# Reading substitutions in a minibinder for the SWR1 HSA domain

A histidine, able both to pack and to hydrogen-bond, stands out on a helical stretch of the target, the HSA domain of helicase SWR1 from Gibberella zeae. All structures and binding outcomes described here are computed, and none has been checked by experiment.

Target sequence: PEPAEEPPRQWARQDHMVKAMTNFRKLMLAEQQRHRIAAKKVAEACRDEWLRRQPKSEEEIEAEQRAVWISRYRI

Starting binder, 80 residues: PTPEEFKKFLEKYDEFFAEMFRRLQENGPDSMLDYAEEFFKDSPGPLALVQEAKANKDDPDKLLELMIAIHDQAWDDFMN

The two are predicted to dock like this:
């Protein structure tokens, strides 16, 4: 599975291109994980909102949501 | 994908999450899932997962898993 040819300068240039592509793919995977966390936060907010639609104290949930909104929108 | 395609994908997703949150807060989970269905109407993989999420709204843990799966499918489509 390894390349058999050894062109010195082309091999070095290809090695730099492989490293650059690998770094870009690592960036994409890191952003995928960050977006996965955001999706989980939206899903958790959906679960919390669904639970609020059941007969429950809205005051407790409202206070927590106000704190989250303040934290998110103050930036 | 190119770096510019990646940037546009991230921007589109940021708008998607912002609108999802807005609809959830203002109109509840049904409106949020309806928006997601419209957003993915041309993307059969994520669309099927949104439709499954709409069918499982009574199971909050299943809904959580499906919403994360929508994200995973959209990323898979973008990267492949």
């Amino acid at each position: 599975p390894e390349p058999a040819e050894e062109p010195p300068r082309q091999w070095a240039r290809q090695d730099h291109m492989v490293k650059a592509m690998t770094n870009f793919r690592k960036l994409m995977l890191a952003e995928q994980q960050r977006h996965r966390i955001a999706a989980k936060k939206v899903a958790e907010a959906c679960r919390d909102e669904w639970l609020r639609r059941q007969p429950k104290s809205e005051e407790e949930i409202e206070a927590e949501q106000r704190a989250v909104w303040i934290s998110r929108y103050r930036i | 994908p190119t770096p510019e395609e990646f940037k546009k994908f991230l921007e589109k997703y940021d708008e998607f999450f912002a609108e999802m949150f807005r609809r959830l807060q203002e109109n509840g989970p049904d409106s949020m899932l309806d928006y997601a269905e419209e957003f993915f109407k041309d993307s059969p993989g994520p669309l099927a997962l949104v439709q499954e999420a709409k069918a499982n709204k009574d199971d909050p843990d299943k809904l959580l898993e499906l919403m994360i799966a929508i994200h995973d499918q959209a990323w898979d489509d973008f990267m492949n």

Substitutions always refer to the binder, and each variant is built on the best design so far. Initially that is the starting binder, which the model cannot place reliably on the target.

## L10->Y/F21->L/W75->L

What follows from adding an aromatic ring on helix 1 while replacing rings on helices 1 and 4 with leucine?

Result: Predicted binding stays equally poor. Neither design docks convincingly, so there are no contacts to interpret, and the starting binder stays.

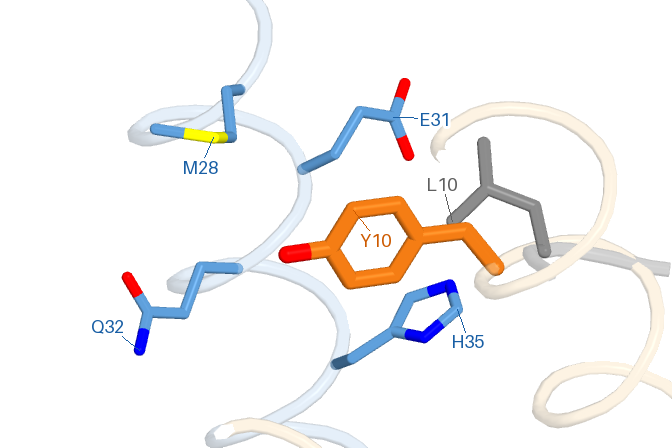
L10->Y beside target M28, E31, Q32 and H35, with the old side chain gray, the new one orange and target residues blue. Only one of the repeated predictions is pictured each time, with dashes for its possible hydrogen bonds; the text counts only contacts that most of the models share.

## L10->T/P29->T

How do threonines on helices 1 and 2 affect the complex?

Result: The modelled interface improves, and both substitutions are kept. A defined pose appears, with binder T10 resting against target E31 and H35, and binder T29 hydrogen-bonding to target E49. Small hydroxyl-bearing side chains plausibly suit these polar patches, though neither can be credited alone.

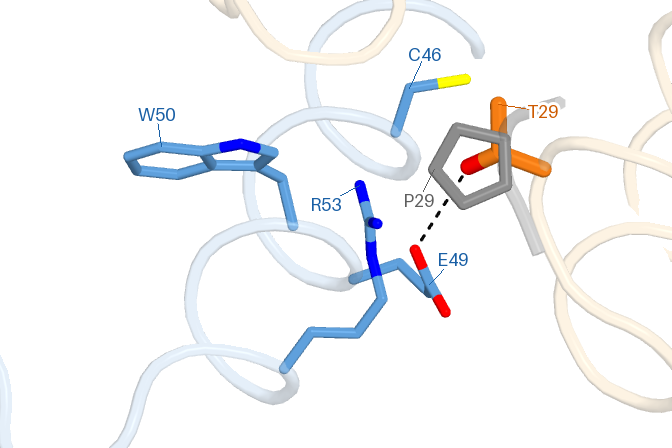
P29->T with target C46, E49, W50 and R53.

## F21->L/L64->E/M67->I

What if helix 1 gives up a ring while helix 4 takes an acid and a branched side chain?

Result: Predicted affinity increases, and all three carry forward. Binder E64 keeps leucine's contact with target A43 and adds a salt bridge to R47. Binder I67 extends methionine's packing on target V42 and A43 to C46. Binder L21 only grazes target V42 and A45, whereas phenylalanine lay against both and K41. Charge pairing and snugger helix 4 packing may explain the gain, but their shares are unknown.

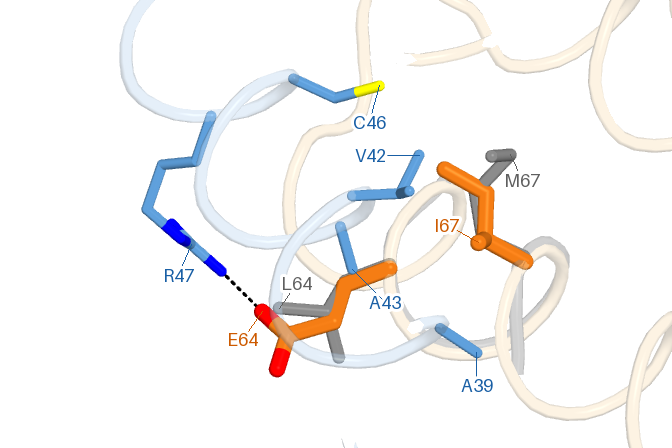
M67->I and L64->E with target A39, V42, A43, C46 and R47.

## I68->Q

How does an amide compare with isoleucine on helix 4?

Result: Predicted binding is weaker, so I68 stays. Isoleucine lies against target K40, while glutamine merely brushes K40 and A43. Binder H71 also loses its packing on target H35 and R36, although contacts form elsewhere. The hydrocarbon stem of the lysine probably prefers a nonpolar partner.

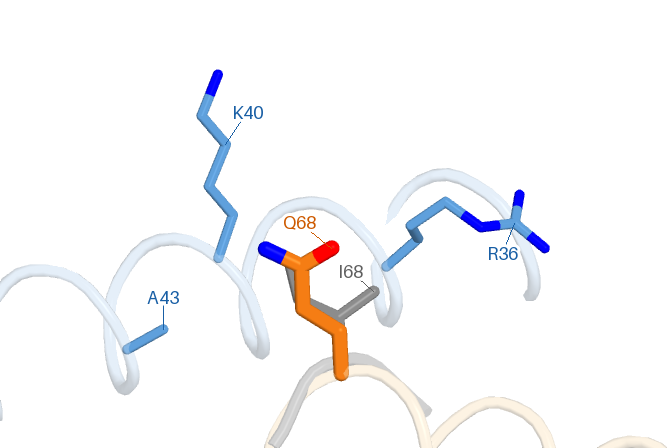
I68->Q with target R36, K40 and A43.

## P1->V/T29->V/H71->F

What do valines at the N-terminus and on helix 2 do alongside a phenylalanine on helix 4?

Result: The variant is inferior by the score and is dropped. Binder V1 has only glancing contact where proline met target M28. Binder V29 touches target C46 but lacks threonine's hydrogen bond to E49. Binder F71 keeps histidine's packing partners, while nearby W75 loses its hydrogen bond to target H35. Lost polar contacts are a plausible cause, with no single substitution isolated.

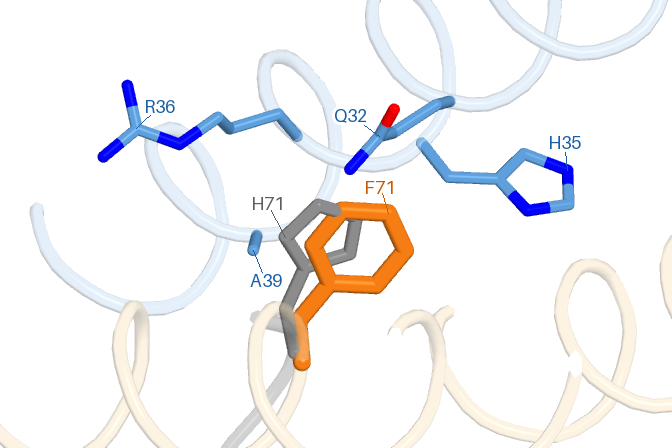
H71->F with target Q32, H35, R36 and A39.

## D14->S/W75->Y

What happens with one less charge on helix 1 and a smaller aromatic on helix 4?

Result: Predicted affinity is about the same, and neither is adopted. Binder S14 gives up the salt bridge to target R34, and binder Y75 no longer rests on target E31. Both still hydrogen-bond to target H35, which may help explain the tolerance.

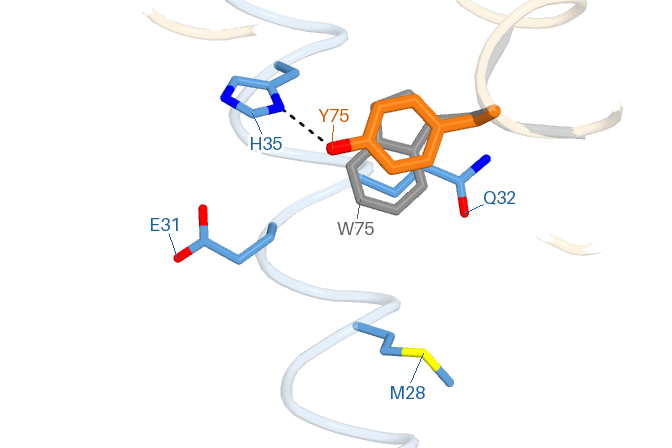
W75->Y with target M28, E31, Q32 and H35.

## T29->D/I68->Q/W75->S

How does the design respond to an acid on helix 2 and two polar residues on helix 4?

Result: By the model, it is far less likely to bind, and the variant is discarded. No reliable pose remains. Previously, binder T29 bonded to target E49, I68 met target K40, and W75 covered target E31, Q32 and H35. Because I68->Q alone was milder, repulsion from E49, loss of the large ring, or both probably contribute.

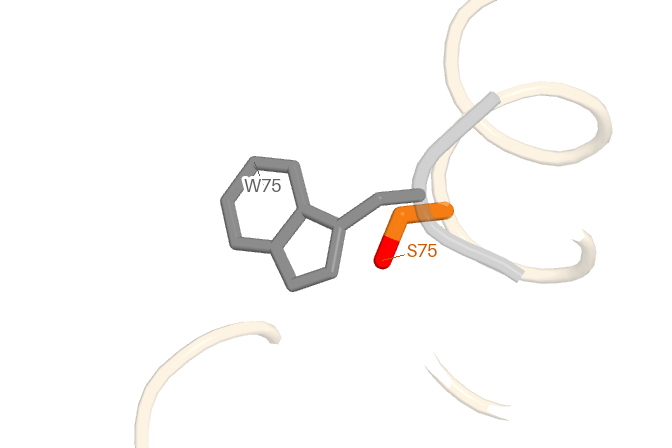
W75->S, with the old binder laid onto the new pose and no target residue near enough to draw.

## L24->A

What does trimming a helix 1 leucine to a methyl group do?

Result: Predicted binding is slightly stronger, and alanine is retained. Leucine pressed against target A45, C46 and E49, whereas alanine just skims V42, A45 and C46. Binder M20 now reaches target V42, and binder T29 adds packing on target C46 and a backbone hydrogen bond to E49. Less bulk may let these neighbours settle closer.

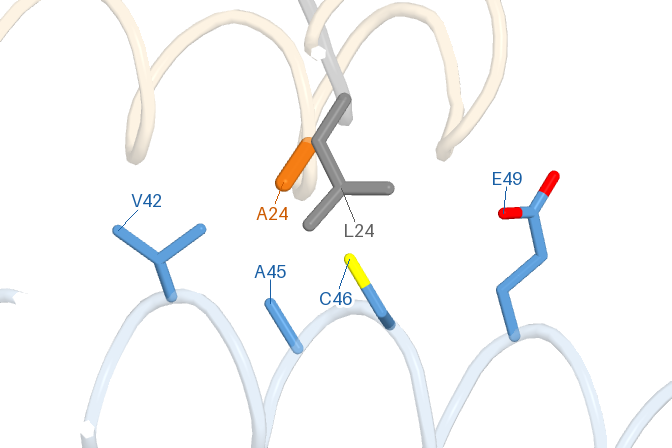
L24->A with target V42, A45, C46 and E49.

## A24->F/E64->L

What comes of placing a ring on helix 1 and restoring leucine on helix 4?

Result: The modelled interface deteriorates sharply, and the pair is rejected. The binder no longer docks reliably. Its E64 had been forming salt bridges with target K40 and R47, which leucine cannot make, and phenylalanine may crowd the spot where alanine lightly met the target. An earlier design docked with L64, so lost charge is unlikely to be the whole explanation.

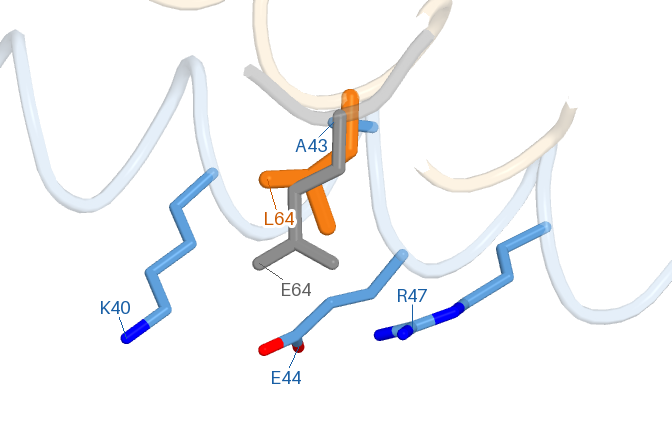
E64->L with target K40, A43, E44 and R47.

## D14->S

How does this helix 1 serine fare alone?

Result: Predicted binding hardly changes, and D14 stays. Aspartate forms a salt bridge with target R34 and a hydrogen bond with H35, but sits near the negative E31. Serine hydrogen-bonds to both R34 and H35, so lost attraction and relieved repulsion may cancel.

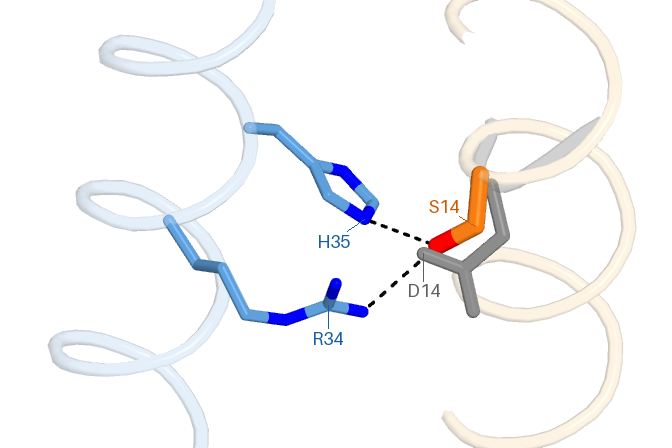
D14->S with target R34 and H35.

## F17->I/A24->V/I67->F

What is the effect of redistributing nonpolar bulk across helices 1 and 4?

Result: Predicted affinity decreases, leaving the best design so far unchanged. Binder I17 keeps target H35 and A38 but loses A39. Binder F67 also loses target A39, gaining C46. Binder V24 settles against target A45 and C46, while binder T29 loses its C46 contact and backbone bond to E49. Uncovering A39 could matter, but the substitutions are confounded.

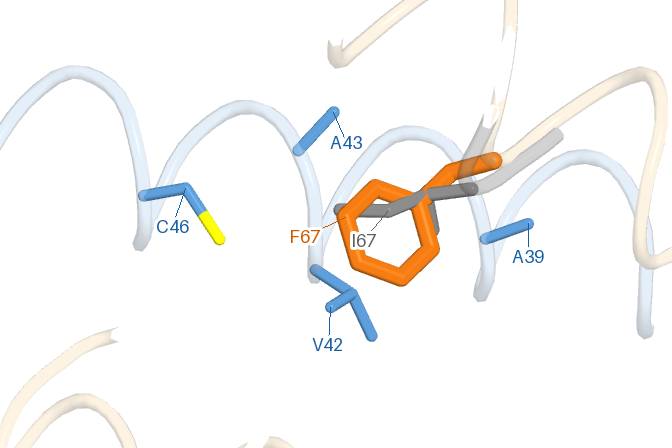
I67->F with target A39, V42, A43 and C46.

## A24->V

What does this helix 1 valine do by itself?

Result: The two designs are about level by the score, so alanine remains. Valine makes fuller contact with target A45 and C46, while binder P3 and F6 lose contacts at the far end of the site. This suggests that the preceding decline involved binder position 17, 67 or both.

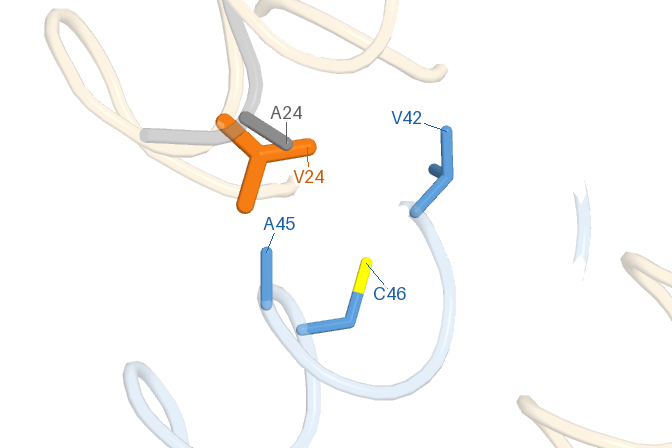
A24->V with target V42, A45 and C46.

## Y13->M

How does a flexible side chain compare with tyrosine on helix 1?

Result: Methionine is superior by the score and is carried forward. Tyrosine scarcely reached target H35, whereas methionine packs against it, as binder W75 gives up its own packing there. A flexible thioether may fit the histidine better than a rigid ring does from this position.

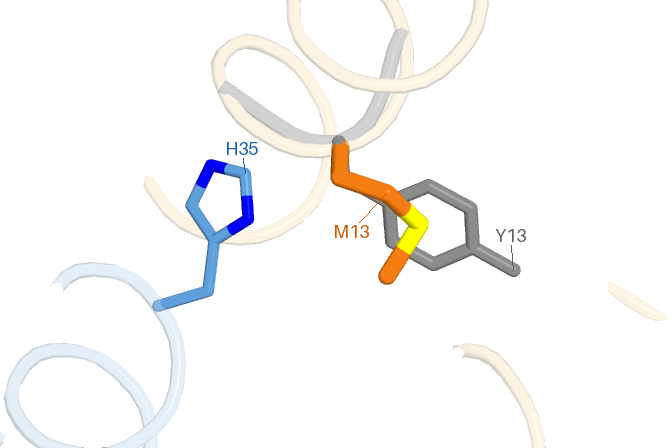
Y13->M with target H35.

## H71->W

What follows from enlarging this helix 4 ring?

Result: Predicted affinity is essentially unchanged, and histidine stays. Tryptophan keeps the packing on target Q32, H35 and R36 and the hydrogen bond to the Q32 backbone, though not the one to R36. The preserved packing may account for the similar outcome.

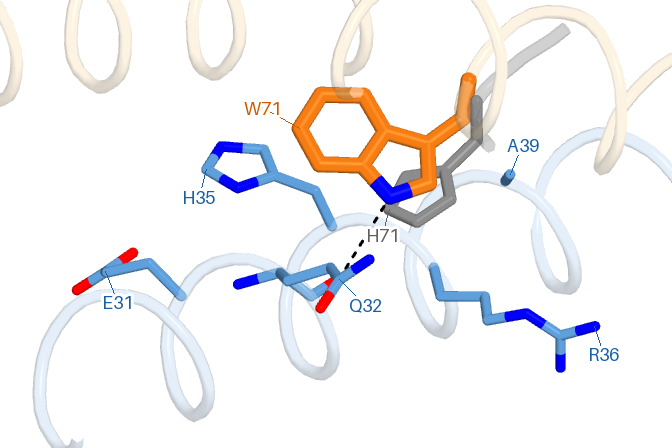
H71->W with target E31, Q32, H35, R36 and A39.

## T2->S/S31->A

What do smaller side chains in the N-terminal loop and helix 2 change?

Result: The variant is about as likely to bind, by the model, and is not kept. Binder position 2 only grazes target F24 with either residue, and binder position 31 has no lasting target contact, consistent with peripheral roles.

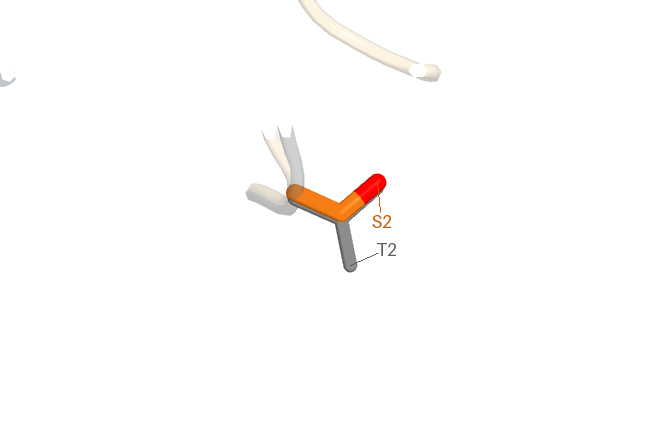
T2->S, with no target residue near enough to draw.

## The resulting design

The best design overall combines L10->T/Y13->M/F21->L/L24->A/P29->T/L64->E/M67->I. Its predicted binding is far stronger than that of the starting binder, and its interface is modelled with moderate confidence.

Final sequence: PTPEEFKKFTEKMDEFFAEMLRRAQENGTDSMLDYAEEFFKDSPGPLALVQEAKANKDDPDKLEELIIAIHDQAWDDFMN

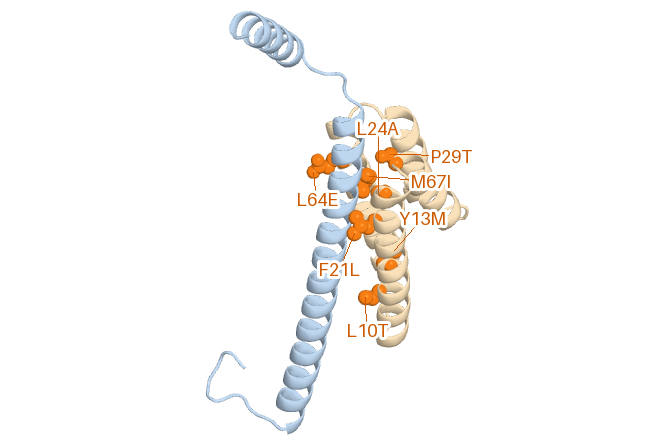
The whole final complex, with the target pale blue, the binder pale orange and side chains that differ from the start as orange spheres.

## What this target wants from a binder

The predictions favor surrounding target H35 with packing from binder T10, M13, F17 and H71, plus hydrogen bonds from positions 14 and 75. Serine is tolerated at 14, tryptophan at 71 and, alongside S14, tyrosine at 75.

The small target residues from A39 to C46 appear to suit aliphatic partners such as binder M20, L21 and I67, with alanine or valine at binder position 24. Around that patch, the models favor binder T29 bonding to target E49, an acid at binder position 64 facing target R47, and nonpolar binder I68 against target K40.

The predictions argue against glutamine at binder position 68. On evidence from combined substitutions only, they also discourage a bulky ring at 24, valine or aspartate at 29, loss of the acid at 64, serine at 75, and exchanging the side chains of F17 and I67.